Designing a minibinder for nucleoid-associated protein CA12_28400

How can a small helical protein cover a greasy surface that is interrupted by polar and charged groups? This site on the Alienimonas protein CA12_28400 mixes hydrophobic side chains with histidines and lysines, so a binder must match both shape and chemistry. All structures and binding outcomes here are computed, not measured.

Target sequence: MFGKLGGLGNMAALASNFGEIQKRIKEVHRKTGEMIVTGSAGEGAVEVDVTGHGEMVACRIAPALLSGPENVAQLQSLVIEASNDAGKKAKAAAKEMISREAEDLNVPGLGDMLAKVGM

Starting binder, 90 residues: SEEARAIIIILAGNIGVMLHDEPGILTLRELERANRTLLEEAAGSERVLEAYRASLRETLREDISPDARRVLRRVVRDVEAAIRRHRRRR

Computed backbone of the complex, before any changes:
Amino acid sequence: MFGKLGGLGNMAALASNFGEIQKRIKEVHRKTGEMIVTGSAGEGAVEVDVTGHGEMVACRIAPALLSGPENVAQLQSLVIEASNDAGKKAKAAAKEMISREAEDLNVPGLGDMLAKVGM
Amino acid sequence: SEEARAIIIILAGNIGVMLHDEPGILTLRELERANRTLLEEAAGSERVLEAYRASLRETLREDISPDARRVLRRVVRDVEAAIRRHRRRR
């Protein structure tokens, strides 16, 4: 449970809505788990799908990469690259959804602060 | 105003912990960096620092990961040091 806004005096309306603000942000975060984001490597030879929470749910590998054991190092490198690309994209998409909700909540300065701290 | 600033810092801190908690959209290092920046934003006012400290203490009462707990306890110590520095300069 997040802290109470007592002692903030002139922010009575915002303080009374603090719990609702937290609830809305939590719901948007939960909904990011429903989005699917695709990362890729090797010009599409390896693709990885992750949820907006970063959970890997699919991997697609071009059959040409499976032509022999000598390709194992290349395949390993491409899977890592595609996975990292997927994670980066999912993180950016989730942050954007949270930022848009923060703007819709009309808390002046919150969006700017989230950006400043890397969110 | 100091009140609005405290609210913004507290909300941003809570969102950061939420984004680290499940599934970790923020890494532990990013959580720590975010809280260092929030401390810098709070440092100009003893009252804002106190509100931020109280918010961190509330979060520490929750069931958060051991790693996040260690980071936030370190941040609390830094906030307390900033409060002491502020009081000595009066």

Mutations are always in the binder, and the residues they contact belong to the target. Each mutant is made from, and compared with, the best design so far.

Claim: the I25W+A34L+T37R mutant and the starting design are predicted to bind about equally. True or false?

Result: False; it is predicted to bind worse. Loop residue W25 gives up target A94 to hydrogen-bond with the G52 backbone. On helix 2, L34 adds target M119, but R37 loses K116, which may repel it. Binder L26 and E41 also lose packing, so the new contacts apparently fail to compensate.

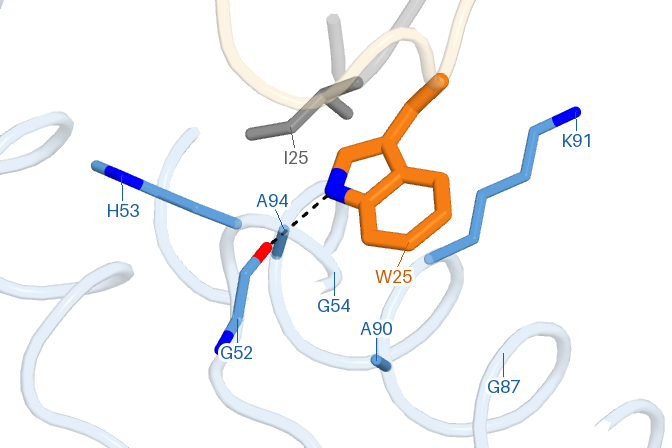
I25W near target G52, H53 and K91, with the old side chain gray, the new one orange and target residues blue. Here and below, any dashes link polar atoms that lie close in one sampled model; the text follows the consensus of the predictions, so the two can differ.

Does I7Q+L11Y+E58I weaken predicted binding?

Result: No, it looks unaffected. On helix 1, Q7 trades target M11 and L14 for V107, and Y11 trades F18 for V107. I58, on helix 3, picks up F18. These exchanges may cancel, and the starting design stays.

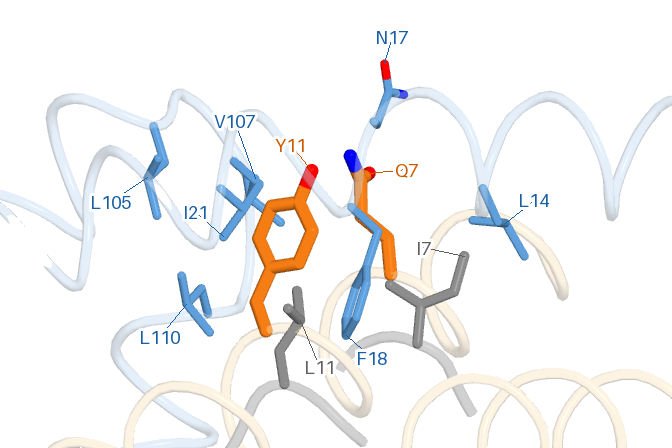
L11Y and I7Q among target L14, F18, I21 and V107.

Would E3T+A6N+L19F bind more weakly than the best design so far, or more strongly?

Result: Much more weakly, the prediction suggests, with no reliable docking arrangement. Binder E3 lay against target M11, and L19 against I98 and M119. Phenylalanine might crowd that spot, and threonine and asparagine might destabilize helix 1, but the cause is unresolved.

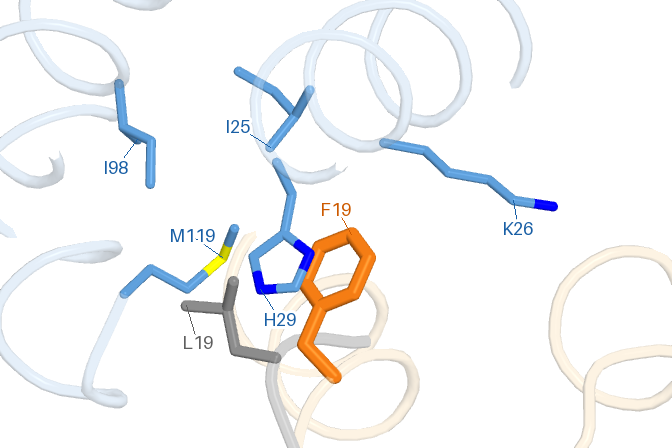
L19F near target H29, I98 and M119.

In short, what is the expected effect of I8A+L19N+E30H?

Result: It is expected to diminish binding. A8 only grazes target G109, L110 and M113, which isoleucine covered. Polar N19 gives up hydrophobic packing on target I98 and M119, and H30 loses the salt bridge to K91. Any of these losses could contribute.

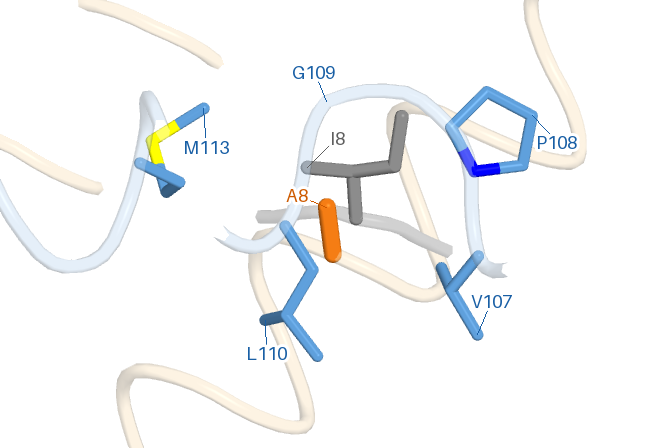
I8A beside target G109, L110 and M113.

Is P23A+I25L+E58A predicted to gain affinity?

Result: No, predicted affinity is about unchanged. In the loop, A23 loses target H53, while L25 keeps A94 and swaps K91 for K95. Position 58 has no lasting contact either way. The binder shifts, perhaps balancing losses with gains.

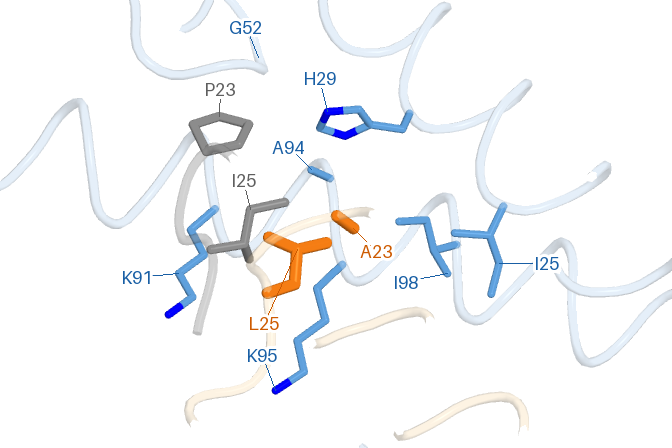
I25L and P23A near target H29, K91, A94 and K95.

Claim: E3Q+L38I+E41L leaves predicted binding about the same. True or false?

Result: False; it is predicted to be far worse, and no dependable complex emerges. Besides changing the residue on target M11, it alters two on helix 2: L38 rested on target M113 and V117, and E41 paired with K116. Leucine cannot form that salt bridge, which may matter.

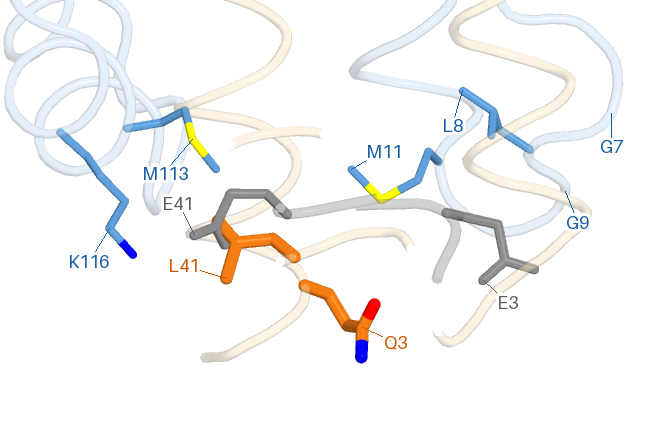
E3Q and E41L laid onto the earlier design's pose, near target M11, M113 and K116.

Does I10V+A12V+G16L weaken predicted binding?

Result: No, it strengthens it. V10 keeps target F18. Where alanine and glycine hardly reached the target, V12 now packs against M113 and L114, and L16 against V117. Filling hydrophobic gaps along helix 1 plausibly helps, as may replacing a flexible glycine. All three mutations carry forward.

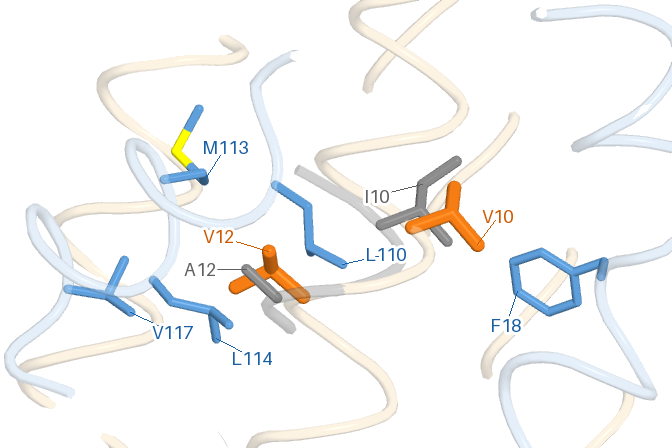
A12V and I10V with target F18, M113 and L114.

Would A34N+L38Y+E41I bind more weakly than the best design so far, or more strongly?

Result: Much more weakly, by prediction; the binder cannot be placed with confidence. Polar asparagine replaces the alanine on target V117, bulky tyrosine replaces the leucine on M113 and V117, and the K116 charge partner disappears. Each is a plausible mismatch.

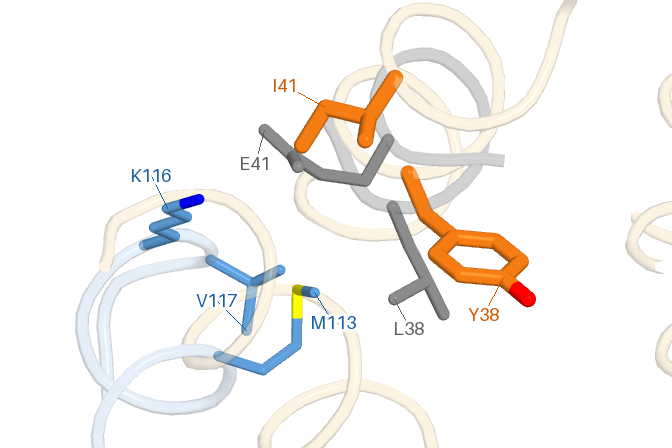
E41I and L38Y laid onto the earlier design's pose, beside target M113, K116 and V117.

Briefly, what should I7V+E22Q+A34I do to binding?

Result: It is expected to diminish it greatly. Shorter V7 trades target M11 and A15 for L14, although Q22 gains a hydrogen bond to H53. I34 stays on target V117 while binder L16 and L38 lose it, so isoleucine may be crowding out its neighbours.

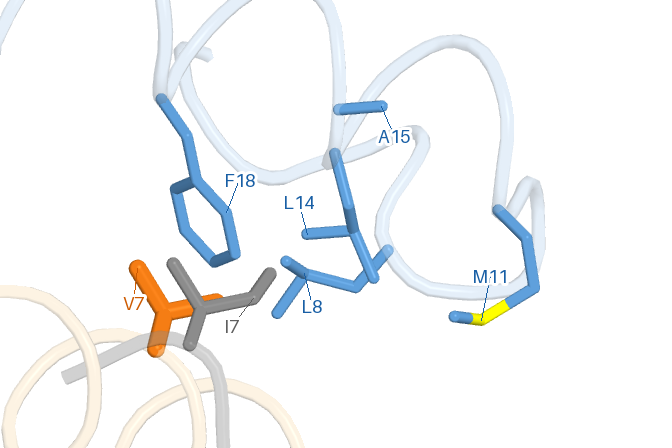
I7V near target M11, L14 and A15.

Is A4S+L38F+E41R predicted to gain affinity?

Result: No, predicted affinity falls sharply, leaving no trustworthy pose. Serine replaces an alanine that touched target M11, phenylalanine adds bulk by M113 and V117, and arginine puts positive charge where glutamate paired with K116. Crowding and repulsion are both possible.

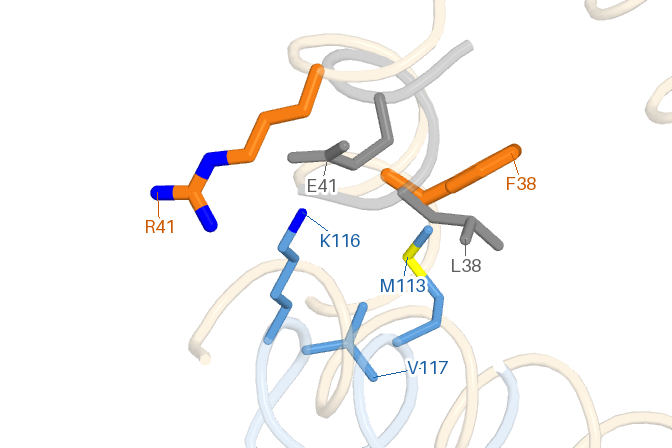
L38F and E41R laid onto the earlier design's pose, beside target M113, K116 and V117.

Claim: I8A+I15L+E22K and the best design so far are predicted to bind about equally. True or false?

Result: False; the mutant is predicted to bind better. L15 keeps target I25 and adds I98, while A8 makes only glancing contact and K22 leaves H29. The binder shifts, bringing its A4 onto target P108 and its L11 onto V107, though L16 loses V117. The smaller alanine may permit this reseating, but I8A also appeared in a weaker mutant, so credit belongs to the combination. All three carry forward.

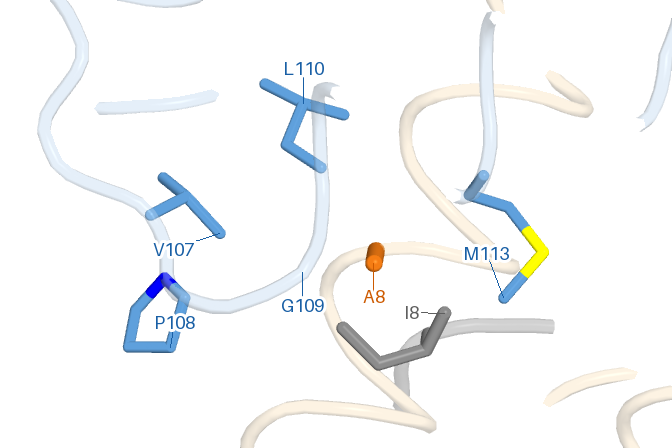
I8A beside target P108, G109, L110 and M113.

Does E2P+N14Q+I25L weaken predicted binding?

Result: Yes, it does. P2 stays clear of the target, and Q14 gains a hydrogen bond to target Q22. However, L25 loses its packing and backbone hydrogen bond with K91, and binder G24 loses its backbone bond to H53. In this pose, isoleucine's branching may help shape the loop.

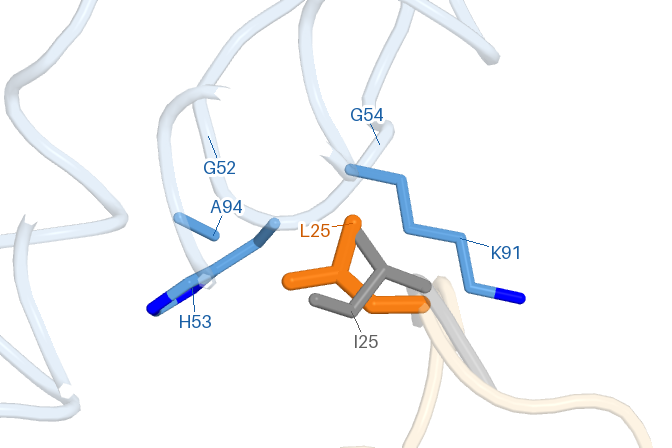
I25L near target G52, H53 and K91.

Would L15E+M18W+T37V bind more weakly than the best design so far, or more strongly?

Result: Much more weakly, according to the model. E15 and W18 hydrogen-bond to target H29, but both leave target I25 as the binder shifts. V37 keeps threonine's partners. Burying a carboxylate beside target I98 probably costs more than the new bonds repay.

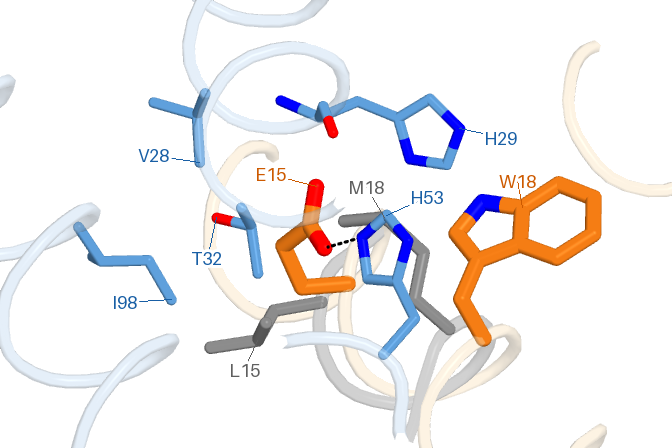
L15E and M18W near target V28, H29, H53 and I98, with the old binder laid onto the new pose.

What is the expected effect of E3V+I7E+V10A?

Result: Weaker binding is expected. V3 exchanges a hydrogen bond to target N10 for packing on M11. E7 places charge among hydrophobic L14, I21 and V107, and both A10 and binder L11 lose F18. This nonpolar patch seems poorly served.

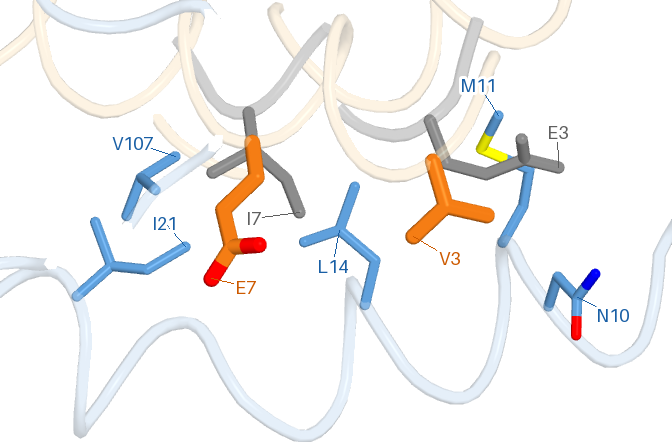
I7E and E3V among target N10, M11, L14, I21 and V107.

Is M18I+L38M+R47L predicted to gain affinity?

Result: No, a large loss is predicted. Shorter I18 keeps target I25 and H29 but loses K26, and M38 merely brushes M113 and V117. Position 47 is marginal either way. Even these conservative swaps seem to loosen the fit.

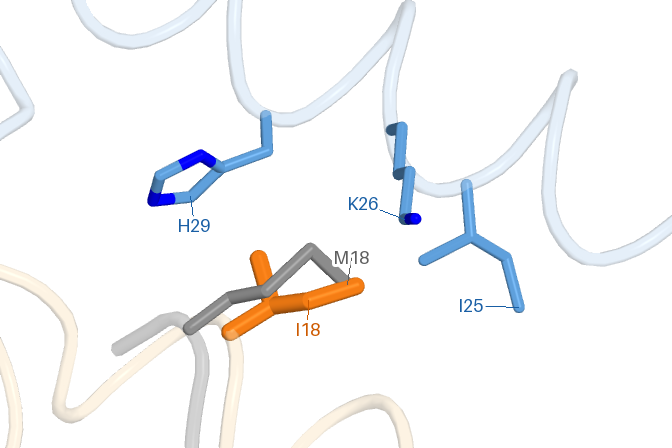
M18I beside target I25, K26 and H29.

Claim: A4R+M18L+I25L leaves predicted binding about the same. True or false?

Result: False; it is predicted to be far worse. R4 retains target P108, but L18 keeps only K26, losing I25 and H29. The binder shifts, and its loop loses the backbone bonds to target H53 and K91. Methionine's flexible reach may be hard to replace.

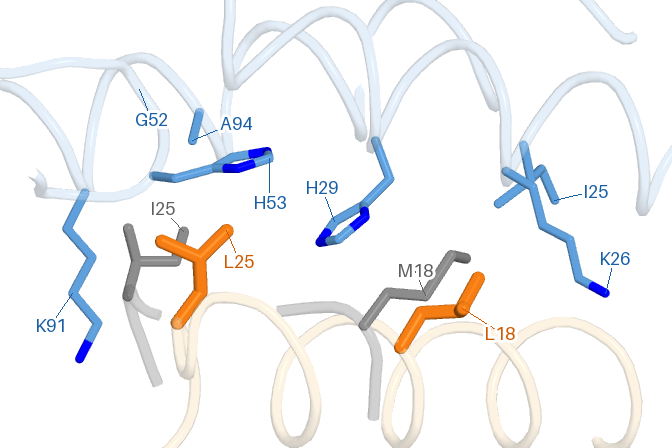
I25L and M18L near target I25, K26, H29, H53 and K91.

Does I25L+A34M+T37Y weaken predicted binding?

Result: Yes, greatly. L25 loses target H53 and the backbone bond to K91, and binder M18 loses its bond to H29. M34 and Y37 gain no partners despite their bulk. The contacts do not fully explain so large a drop.

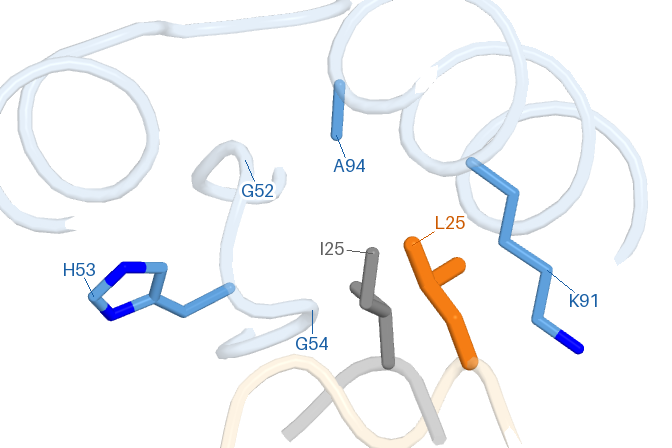
I25L near target G52, H53 and K91.

Would V10G+V12I+I25Q bind more weakly than the best design so far, or more strongly?

Result: Much more weakly, the model predicts. G10 abandons target F18 and may loosen helix 1, while I12 swaps V117 for L110. Q25 hydrogen-bonds to the target's G52 backbone, but the bond between binder G24 and target H53 disappears.

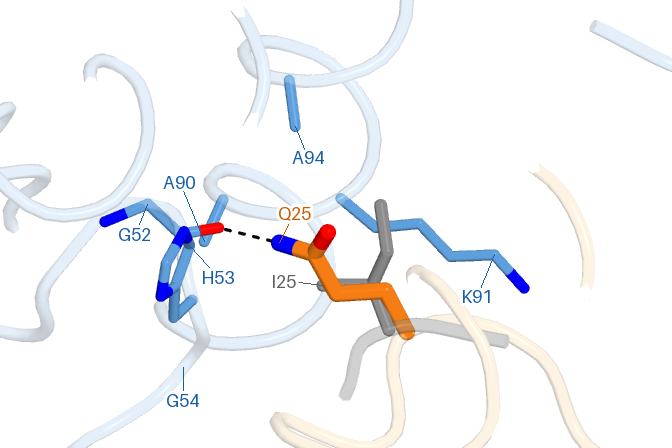
I25Q near target G52, H53 and K91.

In short, what is the expected effect of A8Y+E30D+E46W?

Result: Binding is expected to fall steeply, with no credible bound arrangement. Tyrosine may not fit where alanine skimmed target P108, G109, L110 and M113, and shorter aspartate may not reach K91. Binder E46 had no stable contact to lose.

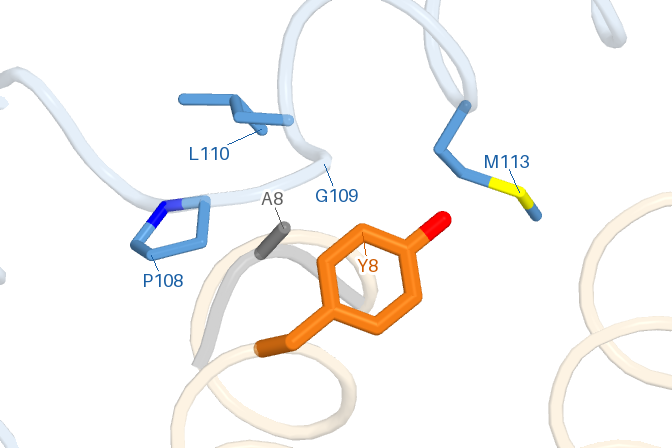
A8Y beside target P108, G109, L110 and M113.

The best design overall carries I8A+I10V+A12V+I15L+G16L+E22K. It is predicted to bind far better than the start, with a confidently modelled interface.

Final sequence: SEEARAIAIVLVGNLLVMLHDKPGILTLRELERANRTLLEEAAGSERVLEAYRASLRETLREDISPDARRVLRRVVRDVEAAIRRHRRRR

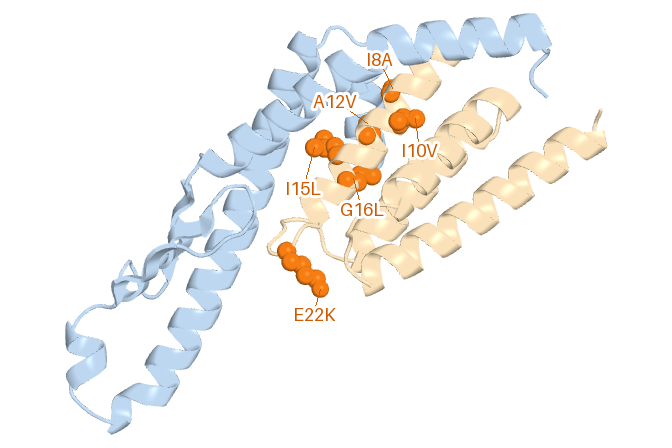
The whole final complex, with the target pale blue, the binder pale orange and the side chains that differ from the start as orange spheres.

What does this target want? Because mutations came in groups, individual preferences are inferences. The predictions favor mostly medium-sized hydrophobic residues along binder helix 1: I7 on target L14, V10 and L11 on F18, V12 on M113 and L114, and L15 and L19 on I98. They favor a small residue at position 8 in the final pose, and a flexible methionine at 18 spanning target I25, K26 and H29.

In the binder's loop, they favor I25, with backbone hydrogen bonds to target H53 and K91. On helix 2, they favor small A34 and T37 by target V117, leucine at 38 on M113 and V117, and glutamates at 30 and 41 paired with K91 and K116. They disfavor charge in the hydrophobic patches, extra bulk at 34 or 38, loss of those salt bridges, and new side-chain hydrogen bonds bought at the expense of packing.